Worked problems on a nanobody and an acyltransferase

The target is an acyltransferase from Butyricimonas, an enzyme of the kind that moves acyl groups onto acceptor molecules; the chain used here may be one domain of it. Everything below about structure or binding is computed, not measured.

Target sequence: MINFRYLIIRILSKIHTLILSNSYNFIGNKTVVYYRSRIINKVKGGITIGNRCLIERTSYEYHAGMPFYTTLLNDGSNSYISIGNNCRLNGVYIHSQDYITIGNNCVMASGISIIDSNAHQVNSLNRLEGRDKAKGITIGNNVWIGLNAIILKDTIIGDNCVISAGSIVKGNFAKNSIIQGNPAVIVGTVGFDNN

The binder is a nanobody of 121 residues, a single antibody domain that usually meets its target through three loops, CDR1, CDR2 and CDR3. Residues are numbered sequentially along each chain, not by an antibody scheme.

Starting binder sequence: QVQLQESGGGLVQPGGSLRLSCAASGRISSNSRMSWFRQAPGKEREFVATAIGTGNPTFYADSVQGRFTVSRDNAKNTVYLQMNSLKPEDTAVYYCAIRGVPGYPSSGRYWGQGTQVTVSS

A model of the two together, with the target as the first chain:
């Protein structure tokens, strides 16, 4: 019963992934984009996803209660989203108007937003006029981003960082950091002695 | 600090070929985009081709599709542009550019100094 349902989802997602691979989007070998996930790209070559990625949303059983499917939105005039190899995204909203770069071997829980613009101007007497200037986001390799975290514009996350659930992240964070809070700060470091 | 060094420009007859190289020094990410742009006299700088390190995808302007091939050697941080079946309208200064380098401003695309390509009979 469970295996049959997974088979249907796999077939639909493989078909979806094939349709998405075109002159606008590059999708690497053995990458699967869940059939309800959205890739919305206004720039030729503007969205690239490496090999062996799972752009998944755990279906109706996701305990975070976050009902949106992964969405990659690239709608700047010369913007891009680049995702490396072996990444797993589980209900993640990524909106680039400048650039958002994610390295290899990253794991992202659901409800995450990664946005390189505030949309409206902060220092304006007229909220309906003009747009905030986007500033790119760089996320390194082997980064783990917890449930419902928000990554804001002009943020750099070094390799191996762990972003705790619910964190609001802006700034430059050195590799091997545990990042937590609002505003998020480094609260510890990642150890590598798995012996 | 990223520095870009182009090479391989020159004078060539129509129908000929040239290979451009651009080496990047400094710290770059495999997910950075290394691109070629060109600027003919009196015209705006225009996109030619892009190579991305992850998965090695390439993208081309319509005017060069099928004639130019971009490739990237990630170990050497070098991008190449093989230009075949060159036409007089390909005459321009060719610039290497890089974007998406960690720690650099979003509006700051890094440019090389350019290399002249002249196609004339």
């Amino acid at each position: 019963m469970i295996n049959f349902r997974y088979l249907i989802i796999r077939i639909l997602s493989k078909i979806h992934t094939l349709i998405l691979s075109n002159s606008y989007n590059f999708i690497g070998n053995k990458t699967v984009v869940y059939y309800r996930s959205r890739i919305i790209n206004k720039v030729k070559g503007g969205i690239t996803i490496g090999n062996r990625c799972l752009i998944e949303r755990t279906s109706y059983e996701y305990h975070a209660g976050m009902p949106f499917y992964t969405t990659l939105l690239n709608d700047g005039s010369n913007s891009y989203i680049s995702i490396g190899n072996n990444c797993r995204l589980n209900g993640v909203y990524i909106h680039s108007q400048d650039y958002i770069t994610i390295g290899n071997n990253c794991v992202m829980a659901s409800g995450i937003s990664i946005i390189d613009s505030n949309a409206h101007q902060v220092n304006s007497l007229n909220r309906l006029e003009g747009r905030d200037k986007a500033k790119g986001i760089t996320i390194g390799n082997n980064v783990w981003i917890g449930l419902n975290a928000i990554i804001l514009k002009d943020t750099i996350i070094g390799d191996n960082c762990v972003i705790s659930a619910g964190s609001i992240v802006k700034g430059n964070f050195a590799k091997n950091s545990i990042i937590q809070g609002n505003p998020a700060v480094i609260v510890g470091t990642v150890g590598f002695d798995n012996n | 600090q990223v520095q870009l060094q182009e090479s391989g420009g020159g004078l060539v007859q129509p129908g000929g070929s040239l290979r451009l190289s651009c080496a990047a020094s400094g710290r770059i990410s495999s997910n950075s985009r290394m691109s070629w742009f060109r600027q003919a006299p009196g015209k705006e700088r225009e996109f030619v081709a892009t190579a991305i390190g992850t998965g090695n995808p390439t993208f081309y302007a319509d005017s060069v599709q099928g004639r130019f091939t971009v490739s990237r050697d990630n170990a050497k941080n070098t991008v190449y542009l093989q230009m075949n079946s060159l036409k007089p309208e390909d005459t321009a200064v060719y610039y290497c550019a890089i974007r998406g380098v960690p720690g650099y401003p979003s509006s700051g695309r890094y440019w090389g100094q350019g290399t002249q390509v002249t196609v004339s009979s």

How does this starting design sit on the enzyme? The prediction does not settle on a placement it can trust, so no contact can be assigned to any residue. The starting design is the first template. In each trial the template receives one or two changes, and the result becomes the new template only if it is predicted to bind better.

Trial 1. Problem: Arg33 lies in CDR1 and Ser106 in CDR3, and neither has a dependable contact in the template. I hope you don't mind my asking, but does glutamate in place of Arg33, together with aspartate in place of Ser106, reduce the binder's predicted hold on the target?
Solution: Yes, the hold is predicted to be reduced. The new side chains have no trustworthy placement either, so contacts cannot explain the result. Both changes add negative charge, which may suit this surface poorly, but the pair cannot be separated. The template stays as it was.

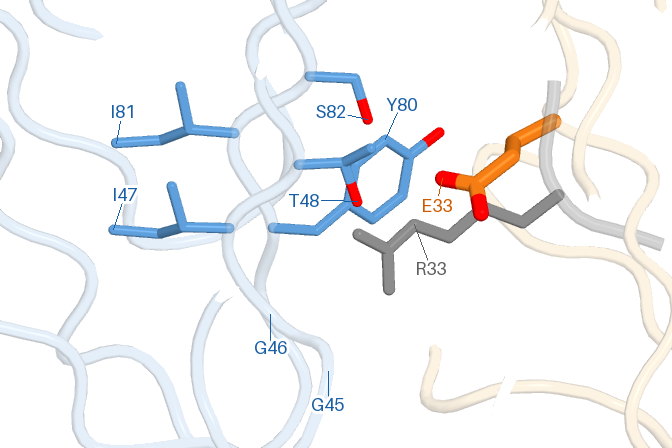
Close-up of glutamate in place of Arg33, old side chain gray, new one orange and target residues blue, including Gly45, Thr48, Tyr80 and Ser82. Dashes in these pictures mark polar contacts in a single prediction; the description keeps to bonds found in a majority of the models.

Trial 2. Problem: Ser32 is the neighbor of Arg33 in CDR1, again with no dependable contact. Does threonine in place of Ser32 disrupt the binder's predicted association with the target?
Solution: No, association is predicted to be promoted. Yet Thr32 itself makes no lasting contact with the enzyme, so the contacts leave the gain unexplained. The template now carries Thr32.

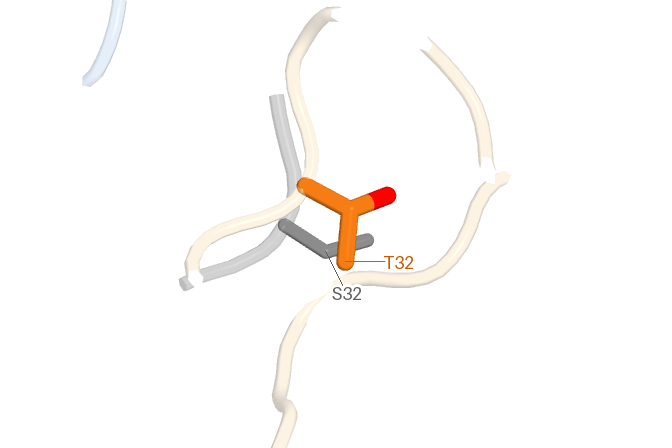
Close-up of threonine in place of Ser32, with no target residue near enough to be drawn.

Trial 3. Problem: In the template, Asn31 of CDR1 only grazes the target, at Ser82, Gly84, Thr101, Ile102, Gly103 and Asn104. Ile52 of CDR2 rests against the target's Thr48. In a hypothetical where the template acquires histidine in place of Asn31 and tyrosine in place of Ile52, which direction would predicted binding move?
Solution: Downward, most likely, and a long way. The prediction no longer finds a reliable placement, so neither new side chain can be given a contact. Tyrosine is bulkier than isoleucine and may fit badly beside Thr48, but this trial alone cannot say which change does the harm. The template is unchanged.

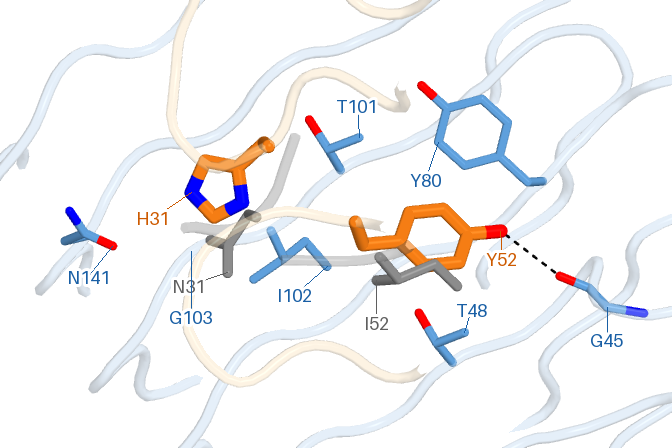
Close-up of histidine in place of Asn31 and tyrosine in place of Ile52, with target residues including Thr48, Tyr80, Thr101 and Ile102.

Trial 4. Problem: Asn31 has the same light contacts as before. Arg33 uses its side chain to hydrogen-bond to the backbone of the target's Gly45, and it lies against Tyr80. I hope you don't mind my asking, but do tyrosine in place of Asn31 and aspartate in place of Arg33 reduce the predicted hold on the target?
Solution: Yes, the hold is predicted to be reduced. No dependable placement remains for either residue. Aspartate is shorter than arginine and opposite in charge, so it probably cannot replace what Arg33 does, though tyrosine at 31 may share the blame. The template stands.

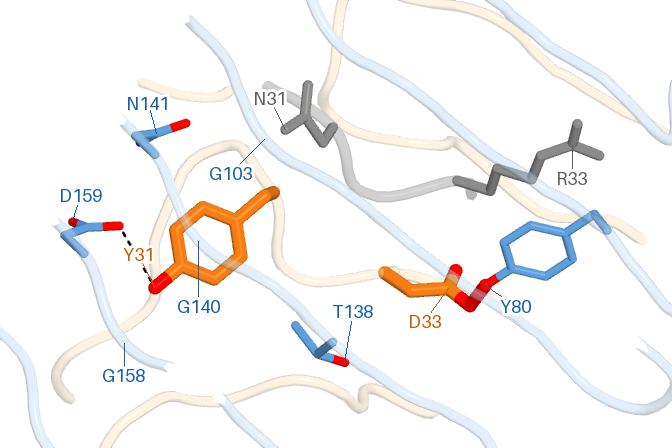
Close-up of tyrosine in place of Asn31 and aspartate in place of Arg33, with target residues including Tyr80, Gly103, Thr138 and Asn141.

Trial 5. Problem: Ile52, in CDR2, rests against the target's Thr48. Does tyrosine in place of Ile52, this time alone, disrupt the binder's predicted association with the target?
Solution: Yes, association is predicted to be disrupted. The placement becomes unreliable and no contact can be assigned to Tyr52. The likely reason is size: a large ring takes the place of a compact, greasy side chain. The template keeps Ile52.

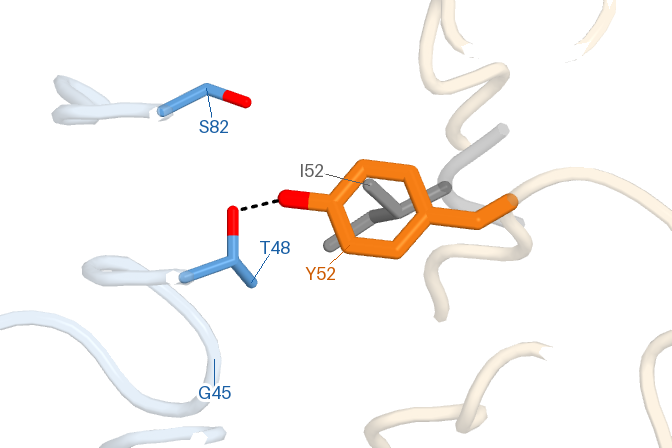
Close-up of tyrosine in place of Ile52, with the target's Gly45, Thr48 and Ser82.

Trial 6. Problem: Phe59, toward the end of CDR2, lies against four target residues: Ser23, Phe26, Gly45 and Thr48. In a hypothetical where the template acquires serine in place of Phe59, which direction would predicted binding move?
Solution: Downward, most likely. Ser59 has no trustworthy placement. Serine is small and polar, so it probably cannot cover the surface that the aromatic ring covers, Phe26 included. The template keeps Phe59.

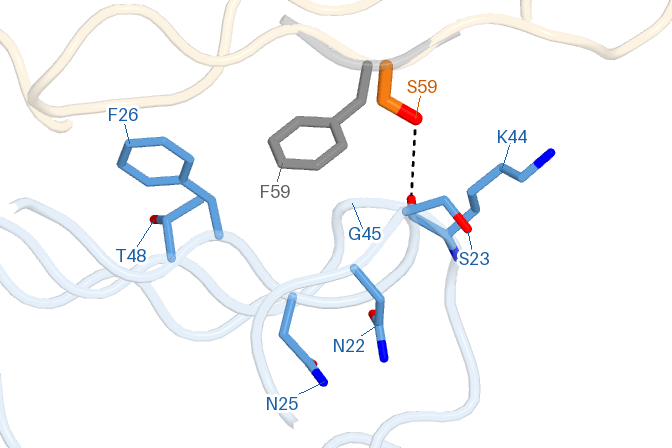
Close-up of serine in place of Phe59, with target residues including Ser23, Phe26, Gly45 and Thr48.

Trial 7. Problem: Pro102, in CDR3, has only a slight contact with the target's Thr138. I hope you don't mind my asking, but does serine in place of Pro102 reduce the predicted hold on the target?
Solution: No, the hold is predicted to be essentially unaffected. Ser102 brushes Thr138 just as lightly, and elsewhere Arg33 gains a hydrogen bond to the target's Thr48. A residue with so little contact probably has little to lose. With no gain in the ranking, the template keeps Pro102.

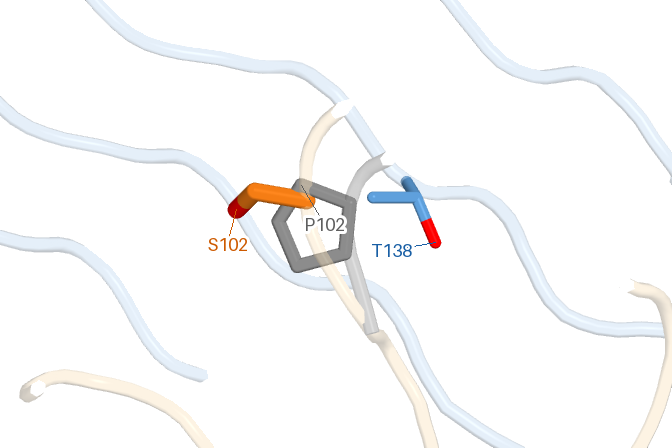
Close-up of serine in place of Pro102, with the target's Thr138.

Trial 8. Problem: Phe59 lies against Ser23, Phe26, Gly45 and Thr48 of the target, as before. Does tyrosine in place of Phe59 disrupt the binder's predicted association with the target?
Solution: No, association is predicted to be about the same. Tyr59 still lies against Ser23 and Gly45, and its side chain hydrogen-bonds to the backbone of Phe26, while the contact with Thr48 goes. Tyrosine keeps the aromatic ring, which likely explains why it is tolerated where serine is not. The template stays with Phe59.

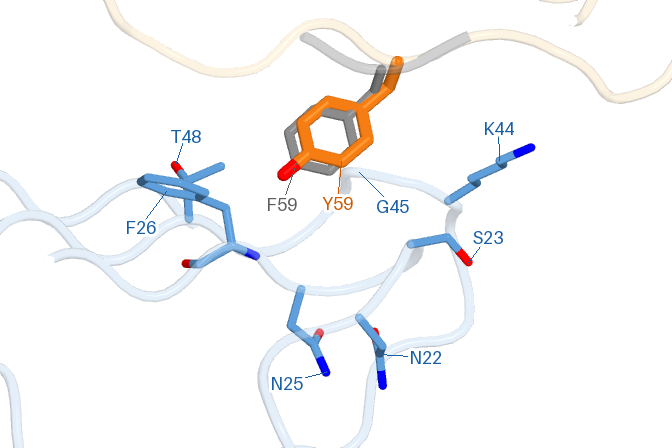
Close-up of tyrosine in place of Phe59, with target residues including Ser23, Phe26, Gly45 and Thr48.

Trial 9. Problem: Pro57, in CDR2, sits against the target's Phe26. Gly108, in CDR3, has no lasting contact. In a hypothetical where the template acquires serine in place of Pro57 and histidine in place of Gly108, which direction would predicted binding move?
Solution: Downward, most likely. Neither new residue has a dependable placement. Serine is more polar than proline and may suit Phe26 less well, but histidine at 108 could equally be at fault. The template is unchanged.

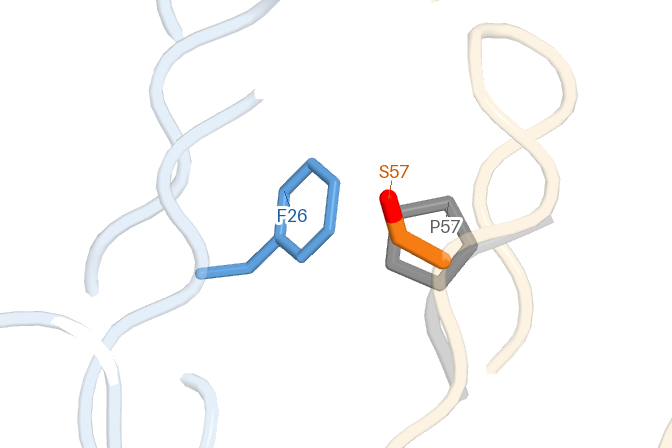
Close-up of serine in place of Pro57, with the target's Phe26.

Trial 10. Problem: Gly100, in CDR3, comes lightly up to the target's Tyr80, Tyr99, Thr101 and Thr138. I hope you don't mind my asking, but does lysine in place of Gly100 reduce the predicted hold on the target?
Solution: Yes, the hold is predicted to be greatly reduced. The prediction loses its reliable placement, and Lys100 with it. Glycine has no side chain, so the likely trouble is finding room for a long, charged one so close to the enzyme. The template keeps Gly100.

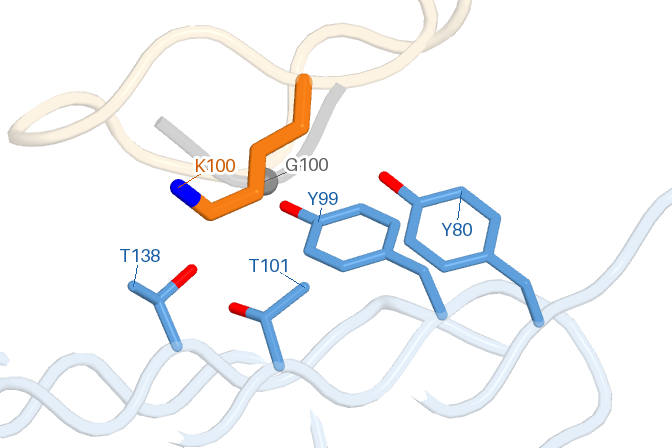
Close-up of lysine in place of Gly100, with the target's Tyr80, Tyr99, Thr101 and Thr138.

Trial 11. Problem: Ser106, in CDR3, touches Tyr99 and Asp154 of the target only faintly. Does lysine in place of Ser106 disrupt the binder's predicted association with the target?
Solution: No, association is predicted to be about the same. Lys106 makes no lasting contact, not even with the acidic Asp154. Since Ser106 contributes only faint contacts here, little is probably given up. The template keeps Ser106.

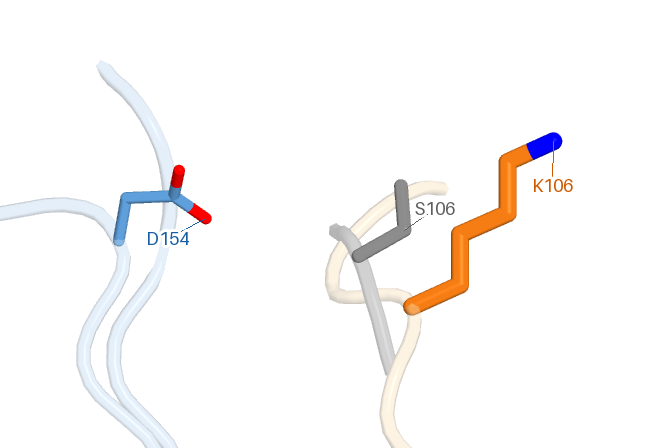
Close-up of lysine in place of Ser106, with the target's Asp154.

Trial 12. Problem: Asn31, in CDR1, grazes Ser82, Gly84, Thr101, Ile102, Gly103 and Asn104 of the target. Thr54, in CDR2, has no lasting contact. In a hypothetical where the template acquires histidine in place of Asn31 and isoleucine in place of Thr54, which direction would predicted binding move?
Solution: Upward, most likely. His31 now hydrogen-bonds through its side chain to Ser82 and to the backbone of Ile102, and through its own backbone to Tyr80. It also lies against Ser82, Ile83, Thr101 and Gly103. Ile54 makes light contact with Phe26, Ile49, Gly50, Ser82, Ile83 and Gly84. Histidine's larger, polar ring plausibly offers more than asparagine, but the gain belongs to the pair. The template now carries His31, Thr32 and Ile54.

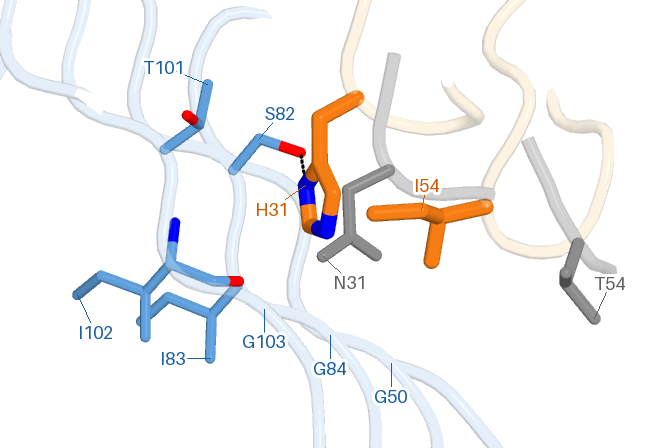
Close-up of histidine in place of Asn31 and isoleucine in place of Thr54, with target residues including Ser82, Ile83, Thr101 and Ile102.

Trial 13. Problem: Arg99, in CDR3, forms a salt bridge with the target's Asp98. Its side chain also hydrogen-bonds to the backbone of Asn78 and Asp98, and its own backbone bonds to Tyr80. I hope you don't mind my asking, but does proline in place of Arg99 reduce the predicted hold on the target?
Solution: Yes, the hold is predicted to be greatly reduced. The binder settles differently: Pro99 and Arg109 both lie against Tyr80 and Tyr99, while His31 loses its bonds to Tyr80 and Ser82 and its contact with Ile83. Proline has no charge to pair with Asp98, which is the likeliest reason. The template keeps Arg99.

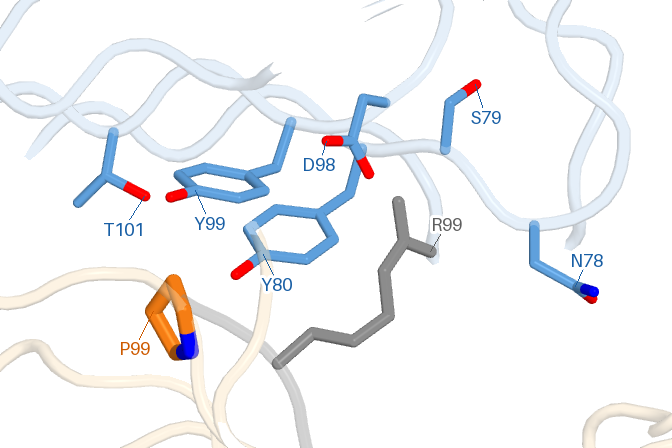
Close-up of proline in place of Arg99, with target residues including Asn78, Tyr80, Asp98 and Tyr99.

Trial 14. Problem: Ile54, in CDR2, makes light contact with Phe26, Ile49, Gly50, Ser82, Ile83 and Gly84 of the target. Does threonine in place of Ile54, with His31 kept, disrupt the binder's predicted association with the target?
Solution: Yes, association is predicted to be strongly disrupted. Thr54 makes no lasting contact, and His31 loses its bonds to Tyr80 and Ser82 and its contact with Ile83. Phe59 touching Thr48 and Arg99 touching Tyr99 do not make up for it. Isoleucine is greasier than threonine, which likely suits neighbors such as Phe26 and Ile83. The template keeps Ile54.

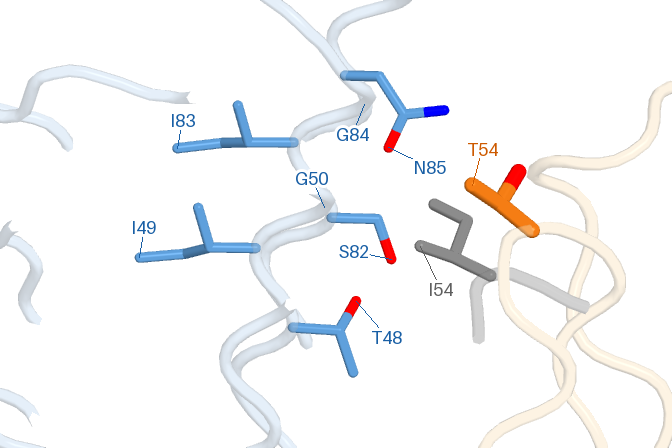
Close-up of threonine in place of Ile54, with target residues including Thr48, Gly50, Ser82 and Ile83.

Trial 15. Problem: In the current template Ser106, in CDR3, only brushes the target's Lys135. In a hypothetical where the template acquires alanine in place of Ser106, which direction would predicted binding move?
Solution: Downward, most likely. Ala106 brushes Tyr99 instead, and His31 loses its backbone hydrogen bond to Tyr80. Alanine cannot hydrogen-bond through its side chain as serine can, but contacts this faint do not really explain the drop. The template keeps Ser106.

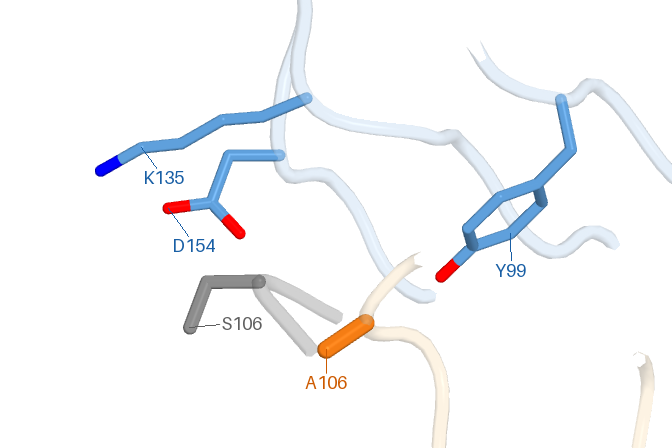
Close-up of alanine in place of Ser106, with the target's Tyr99, Lys135 and Asp154.

Trial 16. Problem: Pro57, in CDR2, sits against the target's Phe26. I hope you don't mind my asking, but does alanine in place of Pro57 reduce the predicted hold on the target?
Solution: No, the hold is predicted to become firmer. Ala57 still lies against Phe26. Around it, Ile54 now rests on Phe26 and Thr48, and Phe59 reaches Tyr24, although His31 loses its backbone bond to Tyr80. A small, nonpolar side chain probably keeps the contact with Phe26 while letting its neighbors come closer. The template now carries Ala57 as well.

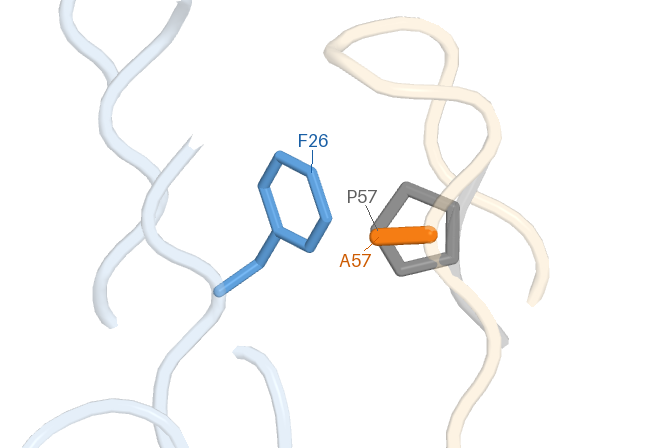
Close-up of alanine in place of Pro57, with the target's Phe26.

Trial 17. Problem: Gly55, in CDR2, only brushes the target's Phe26, and Tyr104, in CDR3, has no lasting contact. Do valine in place of Gly55 and leucine in place of Tyr104 disrupt the binder's predicted association with the target?
Solution: No, association is predicted to be promoted. Val55 lies against Phe26, Gly50 and Gly84, while Leu104 only brushes Lys135. The binder also moves: His31 gives up Ser82 and Ile83, hydrogen-bonds to Thr101, and rests against Ile102 and Thr138. Valine gives Phe26 a greasy partner that glycine lacks, a plausible reason, though the changes were not tried apart. Both enter the template.

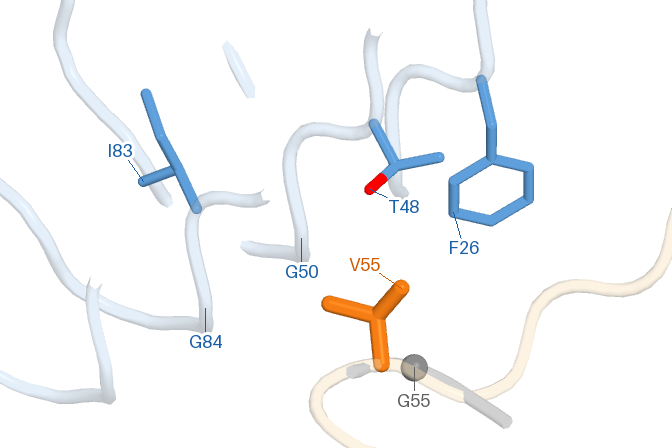
Close-up of valine in place of Gly55, the old binder laid onto the new pose, with target residues including Phe26, Thr48, Gly50 and Gly84.

Trial 18. Problem: Ile52, in CDR2, rests against the target's Thr48 in this template too. In a hypothetical where the template acquires tyrosine in place of Ile52, which direction would predicted binding move?
Solution: Downward, most likely, and by a wide margin. Tyr52 does make contacts: its side chain hydrogen-bonds to the backbone of Gly45 and it lies against Gly45 and Thr48. But Arg33 loses its bond to Ser82, Ile54 its contact with Gly103, and Phe59 its contact with Thr48, gaining only Lys44. The bulkier side chain probably disturbs its neighbors more than it helps. The template keeps Ile52.

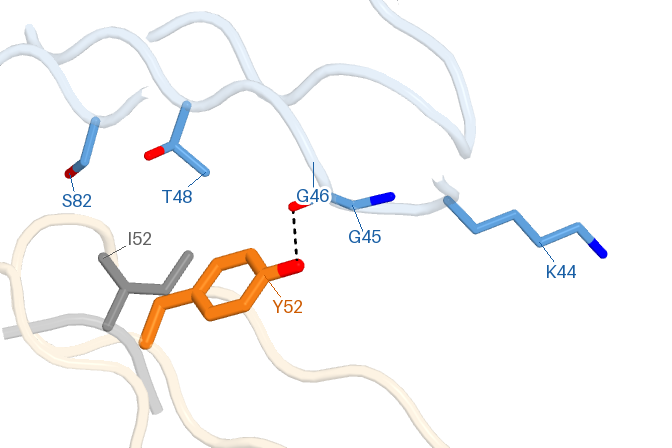
Close-up of tyrosine in place of Ile52, with target residues including Lys44, Gly45, Thr48 and Ser82.

The overall best is therefore the template from Trial 17. It differs from the starting design by His31, Thr32, Ile54, Val55, Ala57 and Leu104. It is predicted to bind far better than the start, with a placement the prediction trusts.

Final binder sequence: QVQLQESGGGLVQPGGSLRLSCAASGRISSHTRMSWFRQAPGKEREFVATAIGIVNATFYADSVQGRFTVSRDNAKNTVYLQMNSLKPEDTAVYYCAIRGVPGLPSSGRYWGQGTQVTVSS

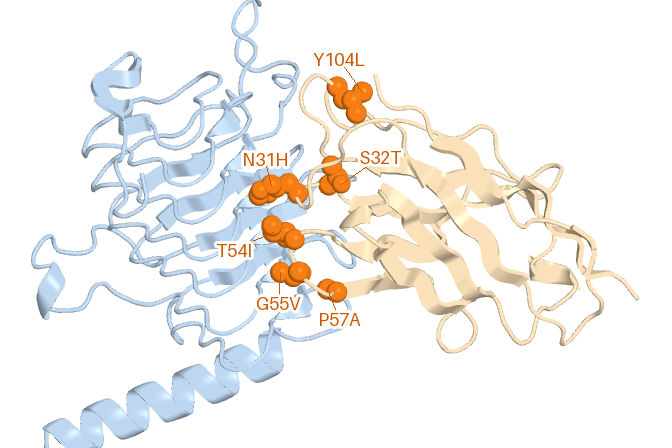
The whole final complex, target pale blue and binder pale orange, with the side chains that differ from the start as orange spheres.

What does this target want from a binder? The predictions favor a greasy CDR2 set against the target's Phe26, Thr48 and neighboring glycines. Position 52 wants isoleucine; tyrosine fares worse every time it is tried. Position 54 also favors isoleucine, with threonine far behind once His31 is present. Position 59 wants an aromatic ring, phenylalanine or tyrosine, and not serine. Position 57 favors small, nonpolar alanine over proline; serine is in doubt, having been tried only alongside another change. Valine at 55 looks helpful, but it arrived together with Leu104.

The predictions also favor positive charge at two places. Arg99 pairs with the target's Asp98, and proline there is very costly. Arg33 bonds to Gly45, Thr48 and Ser82 in the final design, and acidic replacements should be avoided, though each was tried only with a second change. His31 reaches Thr101, Ile102 and Thr138, but its own share of the gain is unproven.

In the rest of CDR3, Gly100 should stay free of a long, charged side chain. Position 102 accepts proline or serine. Position 106 accepts serine or lysine but not alanine, while aspartate is unresolved. Thr32 is favored for reasons the contacts do not show.